# Side-chain replacements in a nanobody against FliW

The target was the flagellar assembly factor FliW from Thalassospira.

Target sequence: MKTDQQEDAMATTTGPNTTTTDAVPSAVKLTTLFGEREFVWDKAIYFPAGLKGFPDHNVFALASFPGESGNAFLLMQCLTEPELAFIVAPYNLESDTIRPEHLEQAFAIHGIKKNDGAVLLIVTLHKPDDGPVSMSVNLRAPIIIDTGRQAAYQHHLPEAGGYSFHHELG

Starting nanobody, numbered sequentially: QVQLVESGGGLVRPGGSLRLSCAASGSDFVAIAMGWYRQAPGKQRELVARITFNGFTDYADSVKGRFTISRDNAKNAVYLQMNSLKPEDTAVYYCNARFGSGMIKEYWGQGTQVTVSS

Computed backbone of the complex, before any changes:
Amino acid sequence: MKTDQQEDAMATTTGPNTTTTDAVPSAVKLTTLFGEREFVWDKAIYFPAGLKGFPDHNVFALASFPGESGNAFLLMQCLTEPELAFIVAPYNLESDTIRPEHLEQAFAIHGIKKNDGAVLLIVTLHKPDDGPVSMSVNLRAPIIIDTGRQAAYQHHLPEAGGYSFHHELG
Amino acid sequence: QVQLVESGGGLVRPGGSLRLSCAASGSDFVAIAMGWYRQAPGKQRELVARITFNGFTDYADSVKGRFTISRDNAKNAVYLQMNSLKPEDTAVYYCNARFGSGMIKEYWGQGTQVTVSS
């Protein structure tokens, strides 16, 4: 029932501190989906390989949706491109929706200690012409987070697992 | 291609009410956020109200308590109930919608005139 494990891990992740040069600010202001927000570089998450389709966008931060009743969704905002952002949902590591061995393999491939691993899924909001609105998650290519290093990777799970790019929620 | 269709503007006396409507067509996705901005002559466009797909609202201080934003996700529609209108509310009102995961795409309506005059 509780799925905020990944969110808690992300909320405690620290990003790079100030550089050794005097001119770099400790924070950046961006216009997000919810207006102007300030992001602290100490909380930034580094994506060494970017995301699929965005290999050169390497720095993101998480923001909760206001109101916080239900931490089911987070905003994952690129800090170097204000128009690049994703809605993400934390994955419950106690779930068997992703086979545990596939997550263990993903953590091992990226050198992530088991207790440091967290998982986010990219969310899509669907509005079909003749059906109800729905939500899906990209279960095939989850975001694997190393909370100890504040780094993340979009990892493609094995095809043998049968994971959908648009796994329906509910 | 996404298009925003606005309605509900007009001329009203101070203290009156109007209801603005806007719907987005041409998308297979729910808008992540929709809202209303306004621009009076000689002034910069300003946020009036915004609502996210999950119901969080944000209002300009000048309209709090008088204006109410709501939305219908299935229609990709957003509504602005404007009560206790003042001459200072006179402006062109623009519908705004933001879509996407990845590169966010922002769309604007053509604008609808609201005039509050005695």

All structures and binding effects described here were predicted by computer, not measured in a laboratory.

1. Phe53Asn replaced a binder CDR2 ring that packed against target Phe65, Phe73, Ile87 and Leu125. The mutant was expected to be a much weaker binder than the incumbent, the best design so far. No reliable complex emerged, probably because a small polar amide could not fill this hydrophobic pocket.

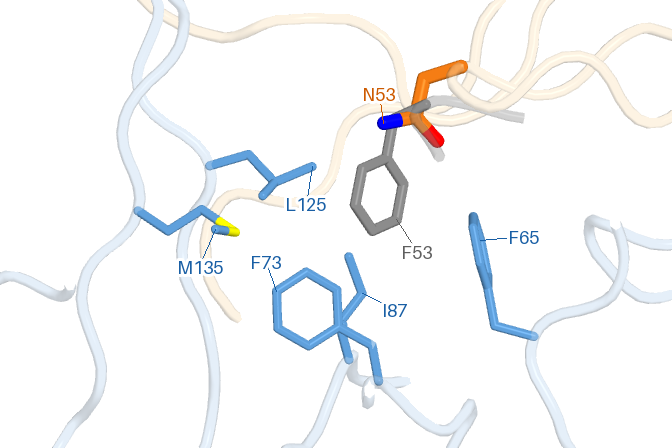
Phe53Asn beside target Phe65, Phe73, Ile87 and Leu125, with old side chains gray, new ones orange and target residues blue. Each close-up shows one of several predicted models, with close polar atoms joined by dashes; the description keeps to bonds found in a majority of the models.

2. Arg50Lys, Phe53His and Gly102Glu came together. Arg50 had packed on target Phe34 and hydrogen-bonded to its backbone, Phe53 had filled the pocket, and Gly102, in CDR3, had formed a backbone hydrogen bond with target Ala85. Far weaker binding was predicted, with no dependable pose and no way to apportion blame.

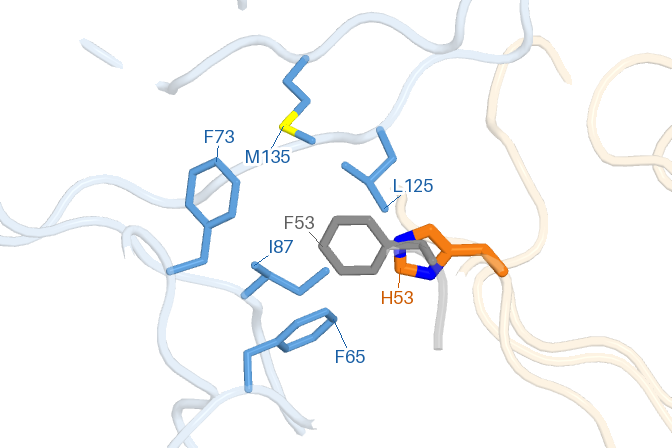
Phe53His with target Phe65, Phe73, Ile87, Leu125 and Met135.

3. Gly102Arg alone put a long, charged side chain on the residue bonded to target Ala85. This mutant was expected to be a far weaker binder. Its placement was uncertain, and the site may have lacked room for arginine.

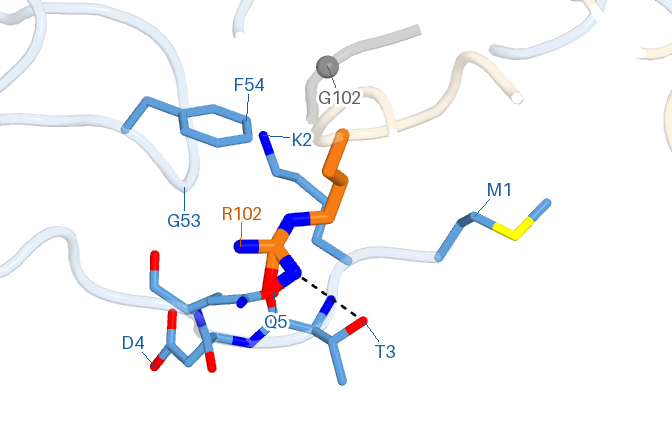
Gly102Arg with target Met1 through Gln5, Gly53 and Phe54.

4. Gly102Leu placed a hydrophobic group at the same point, next to target Ala85. Predicted binding fell sharply, again without a trustworthy pose. Since charged and nonpolar replacements both fared badly, glycine's small size or backbone freedom probably mattered.

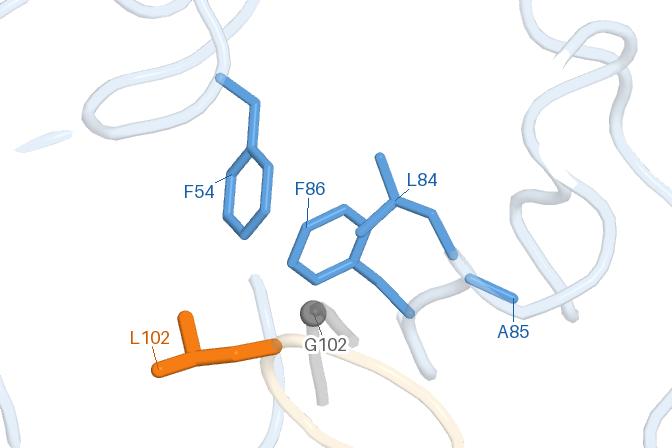
Gly102Leu with target Phe54, Leu84, Ala85 and Phe86.

5. Val30Leu lengthened a CDR1 residue that packed on target Leu125 and Val133 and shared a backbone hydrogen bond with Leu125. The mutant was expected to be a stronger binder and became the incumbent. Leucine kept those contacts and reached target Lys127, suggesting a better fit. Nearby, binder Gly26 gained a hydrogen bond to target Asp129, and binder Asp28 no longer lay close to that like charge.

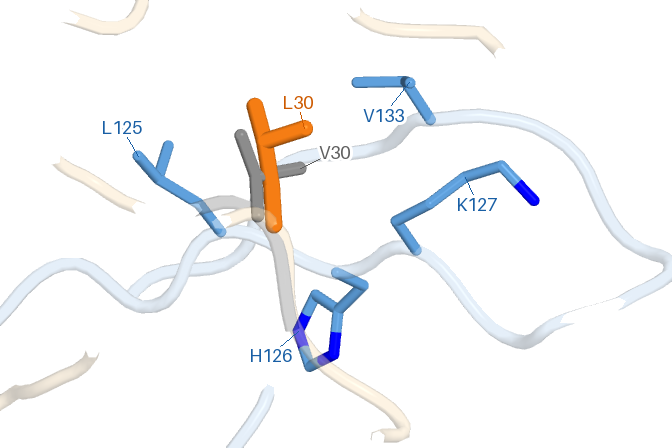
Val30Leu with target Leu125, His126, Lys127 and Val133.

6. Met103Pro changed a CDR3 residue resting on target Glu81, Glu83 and Leu84. Predicted binding was about the same, so the incumbent stayed. Proline packed on target Phe54 and Phe86, while binder Ile104 switched its backbone bond from target Glu83 to Ala85, displacing binder Gly102 as that residue's partner. Gains and losses apparently balanced.

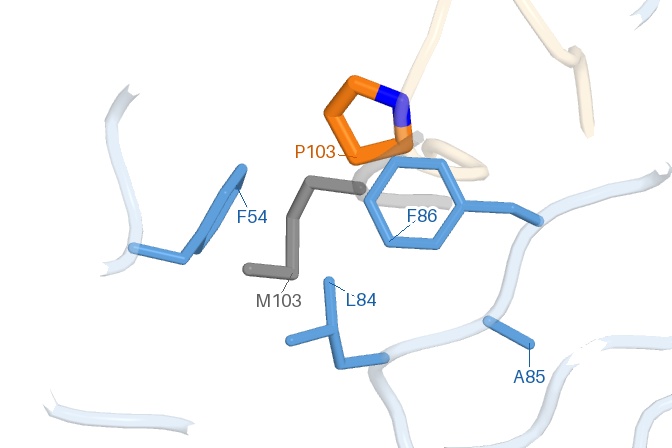
Met103Pro with target Phe54, Leu84, Ala85 and Phe86, the old binder overlaid on the new pose.

7. Phe29Trp, Arg50Gly and Ser101Trp were combined. Phe29 had packed on target Thr124, whereas Arg50 only grazed target Leu33 and Gly35, and Ser101 the surface around target Phe86 and Ile122. A weaker binder was expected. Both tryptophans packed on Thr124, Trp101 also met target His166, and Gly50 made no lasting contact. These contacts did not explain the decline.

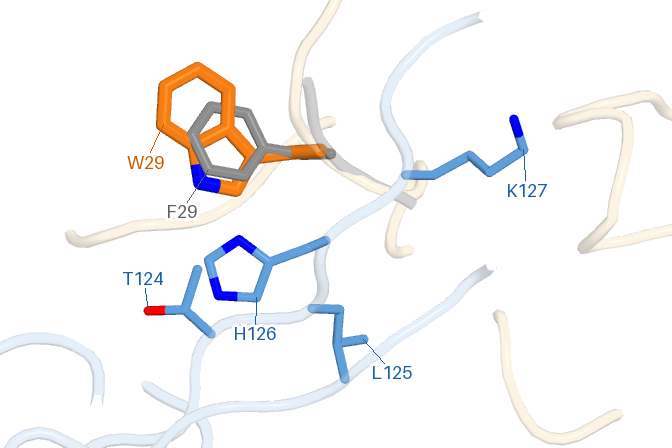
Phe29Trp with target Thr124, Leu125, His126 and Lys127.

8. The next mutant carried Ser27Asp, Arg50Tyr and Gly102Ile. Ser27 had brushed target Lys127 through Asp129, Arg50 was marginal, and Gly102 bonded to target Ala85. It was expected to be a much weaker binder. Tyr50 packed on target Phe34 and Ile102 on target Phe54, but position 102 lost its backbone bond. The earlier single replacements made losing glycine the likeliest cause.

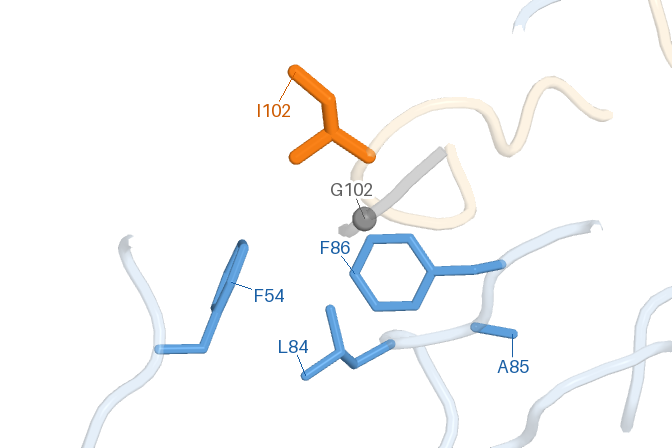
Gly102Ile with target Phe54, Leu84, Ala85 and Phe86.

9. Phe53Leu exchanged the ring lying against target Phe65, Ile87 and Leu125 for a smaller aliphatic group. Binding was predicted to be far weaker, and no convincing complex formed. Hydrophobicity alone seemed insufficient, and the pocket probably required phenylalanine's size and flat shape.

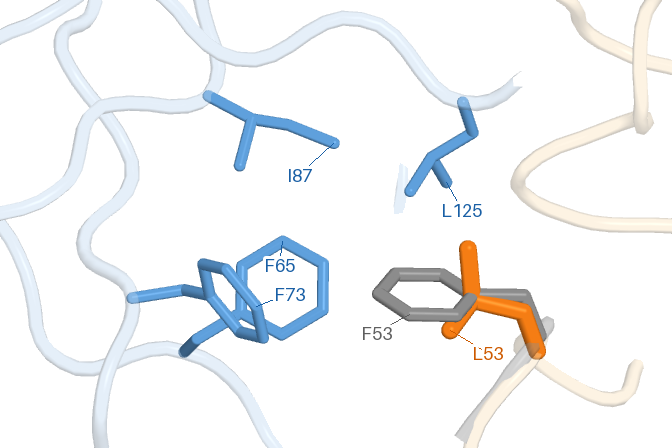
Phe53Leu overlaid on the earlier design's pose, with target Phe65, Phe73, Ile87 and Leu125.

10. Ser27Phe, Leu30Arg and Ile32Leu all fell in CDR1. Ser27 had scarcely met the target, Leu30 packed on target Leu125, Lys127 and Val133, and Ile32 on target Leu33 and Ile87. A much weaker binder was expected, with no reliable pose. Arginine on a largely nonpolar patch near a lysine was a plausible cause, though it was not tested alone.

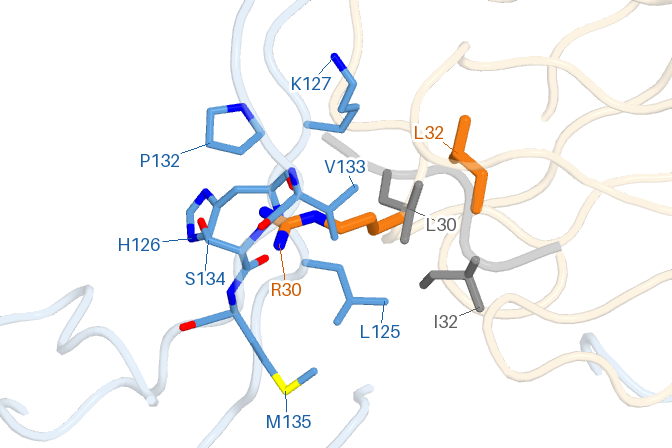
Leu30Arg and Ile32Leu overlaid on the earlier design's pose, with target Leu125, Lys127, Val133 and Met135.

11. Ser27Lys, Thr52Glu and Ser101Asp introduced charges at two lightly engaged serines and a threonine that packed on target Phe34. The mutant was expected to bind far more weakly. Glu52 lay against target Phe34, Phe65 and Pro66, Lys27 and Asp101 made only glancing contacts, and binder Asp28 again approached target Asp129. A carboxylate among nonpolar rings may have been costly.

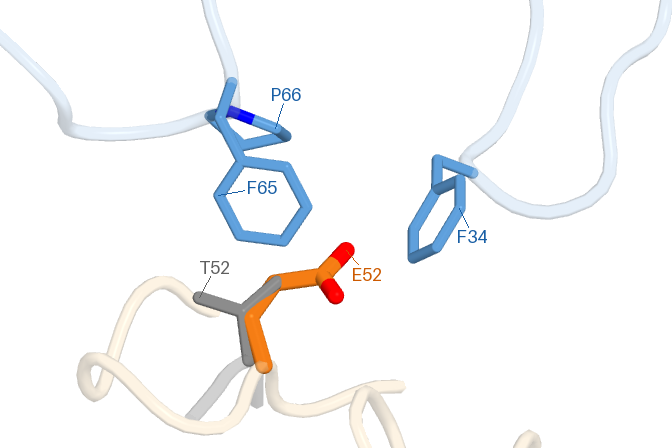
Thr52Glu with target Phe34, Phe65 and Pro66.

12. Phe53Leu, Ser101Arg and Gly102Pro altered the pocket ring, the serine skimming target Phe86 and the glycine bonded to target Ala85. The prediction was for a far weaker binder, without a credible pose. Phe53Leu had done as much alone, so little could be learned about the other two.

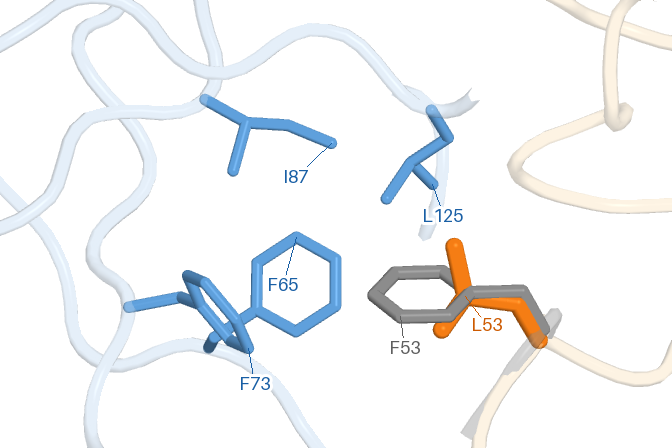
Phe53Leu overlaid on the earlier design's pose, among target Phe65, Phe73, Ile87 and Leu125.

13. Asp28Glu, Phe56Gly and Arg98Leu spanned the three CDRs. Asp28 had shared a backbone bond with target Lys127, Phe56 had packed on target Pro66, and Arg98 had only grazed target Thr32 and Leu33. Expected to be a stronger binder, this mutant became the incumbent. The pose shifted: Leu98 packed on target Leu33 and Phe34, and binder Arg50 regained its hold on Phe34. Glu28 kept the backbone bond, while Gly56 retained little contact. Leucine plausibly suited the nonpolar loop better than arginine, but its contribution was not isolated.

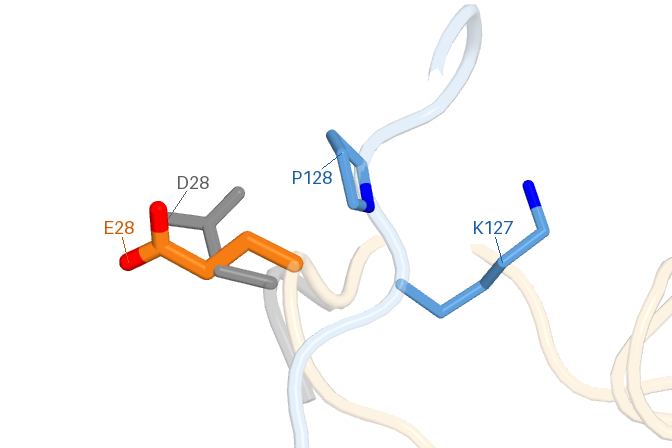
Asp28Glu with target Lys127 and Pro128.

14. Leu98Asp, Ser101Thr and Met103Lys followed. Leu98 had covered target Leu33 and Phe34, Ser101 had brushed target Thr124, and Met103 had packed on target Phe54, Leu84 and Phe86. The mutant was expected to be a weaker binder. Lys103 formed salt bridges with target Glu81 and Glu83 but left the aromatic rings, Asp98 lost Phe34, and Thr101 remained peripheral. The ion pairs, which compete with water, probably did not repay the lost packing.

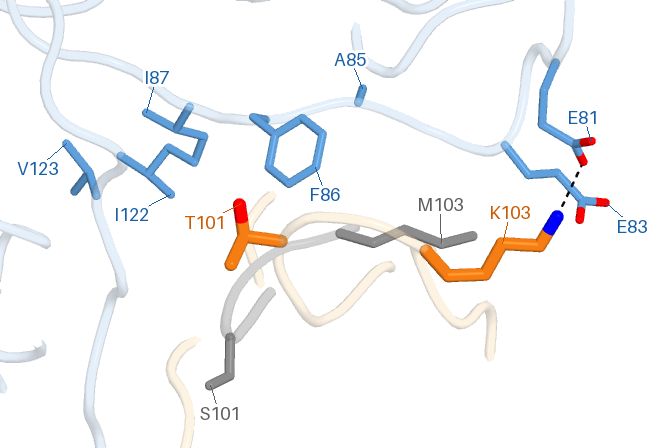
Met103Lys and Ser101Thr with target Glu81, Glu83, Phe86 and Ile122.

15. Gly56Phe, Ser101Asp and Met103Pro were made together. Gly56 had skimmed target Pro66 and Gly67, Ser101 had skimmed target Thr124, and Met103 lay on target Phe54, Leu84 and Phe86. A stronger binder was expected, and it became the incumbent. The restored Phe56 packed on Pro66 and Gly67, Asp101 hydrogen-bonded to target Thr124 and His166, and Pro103 packed on Phe54 and Phe86. Binder Asn54 also bonded to the Pro66 backbone. No replacement could take sole credit. Asp101 had lacked these bonds in mutant 11, so they probably depended on the surrounding design.

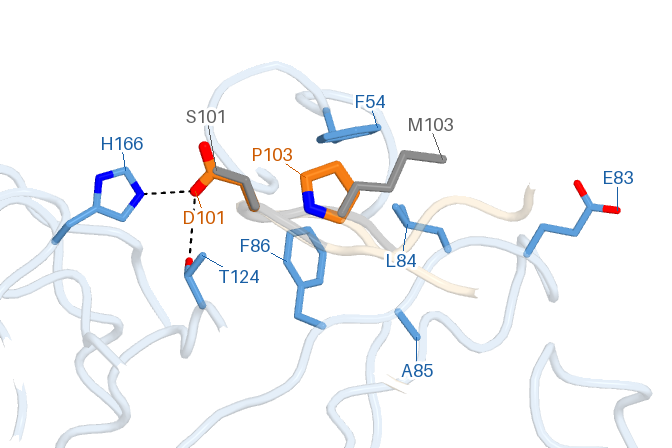
Met103Pro and Ser101Asp with target Phe54, Phe86, Thr124 and His166.

16. Phe56Arg, Asp101Glu and Ile104Thr changed the ring on target Pro66 and Gly67, the acid bonded to target Thr124 and His166, and an isoleucine packed on target Leu33, Phe34, Ala85 and Phe86. The mutant was expected to be a much weaker binder. Arg56 held only Pro66, and Glu101 found no steady partner. Thr104 gained a bond to the target Glu83 backbone but packed only on Ala85. Both the longer acid and the reduced hydrophobic cover may have contributed.

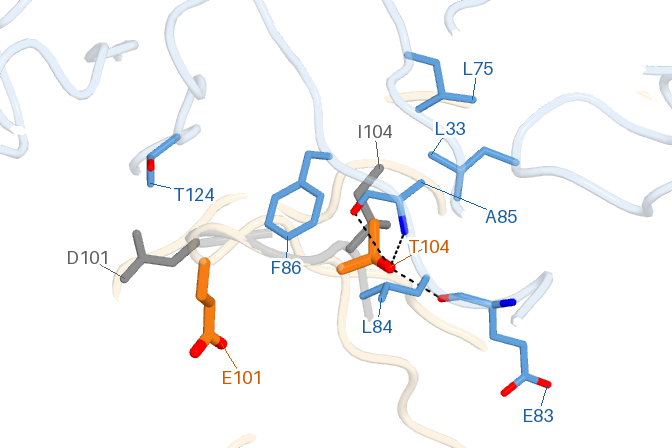
Ile104Thr and Asp101Glu with target Leu33, Glu83, Ala85, Phe86 and Thr124.

17. Phe56Gly, Pro103Ser and Glu106Tyr replaced residues packing, respectively, on target Pro66 and Gly67, Phe54 and Phe86, and Leu33. Weaker binding was predicted. Ser103 kept both aromatic neighbors, and Tyr106 added packing and a hydrogen bond with target Glu83. However, Gly56 made little contact, and binder Asn54 lost its bond to Pro66. Those losses, or the loss of proline's rigidity, may have outweighed the gains.

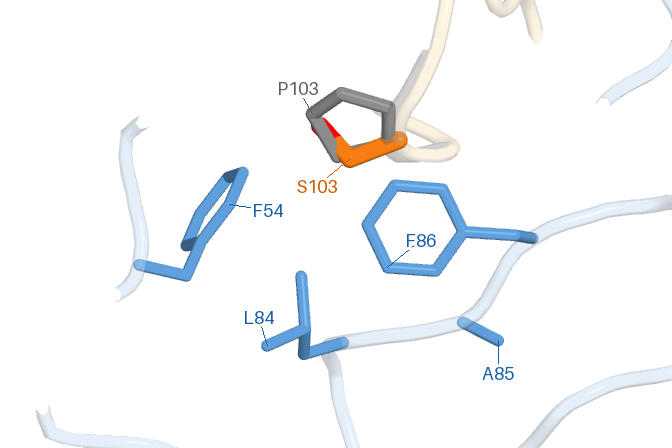
Pro103Ser with target Phe54, Leu84, Ala85 and Phe86.

18. Leu30Pro, Phe53Leu and Gly102Ser affected the leucine backbone-bonded to target Leu125, the ring among target Phe65, Phe73, Leu125 and Met135, and a glycine now only brushing the surface around target Ala85. A far weaker binder was expected. Pro30, having no amide hydrogen, lost the backbone bond, Leu53 made no stable contact, and Ser102 stayed marginal. The vacated pocket alone might have explained the result.

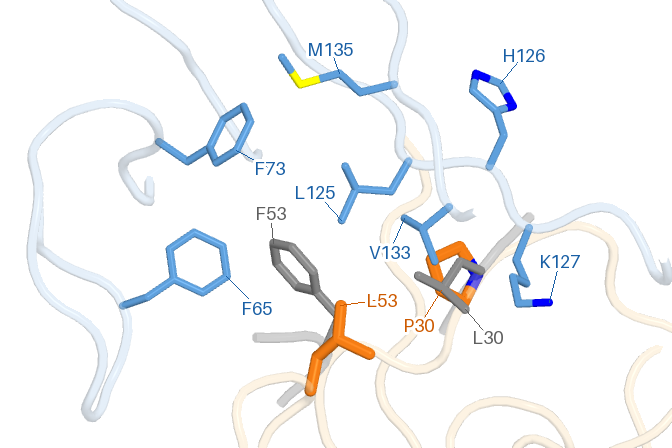
Leu30Pro and Phe53Leu with target Phe65, Phe73, Leu125, Val133 and Met135.

Mutant 15 was the best design overall. It carried Asp28Glu, Val30Leu, Arg98Leu, Ser101Asp and Met103Pro, had a confidently modelled interface, and was expected to be a much stronger binder than the starting nanobody.

Final sequence: QVQLVESGGGLVRPGGSLRLSCAASGSEFLAIAMGWYRQAPGKQRELVARITFNGFTDYADSVKGRFTISRDNAKNAVYLQMNSLKPEDTAVYYCNALFGDGPIKEYWGQGTQVTVSS

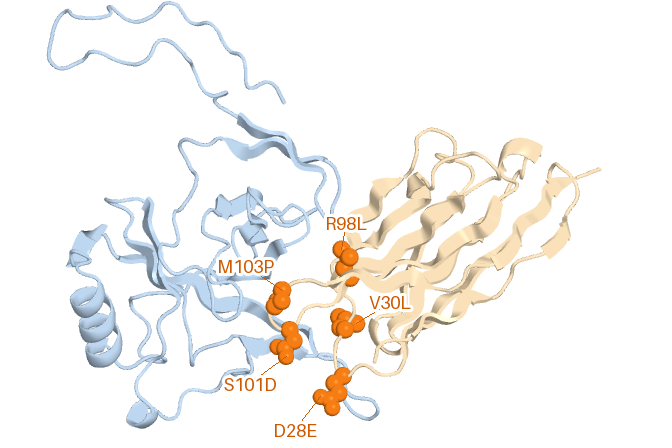
The final complex, with the target pale blue, the binder pale orange and side chains differing from the start as orange spheres.

The predictions favored a largely hydrophobic interface secured by backbone hydrogen bonds. Single replacements gave the clearest evidence, supporting binder Phe53 in the pocket of target Phe65, Phe73, Leu125 and Met135, Leu30 against target Leu125 and Val133, and glycine at binder position 102. Combined replacements suggested nonpolar Leu98 and Ile104 over target Leu33 and Phe34, Phe56 on target Pro66, proline or methionine at 103 against target Phe54 and Phe86, and a short acid at 101 for target Thr124 and His166. Binder positions 28, 30 and 104 supplied backbone bonds to target Lys127, Leu125 and Ala85. The predictions argued against shrinking Phe53 or enlarging Gly102 and, less directly, against charging the nonpolar contacts or trading their packing for salt bridges.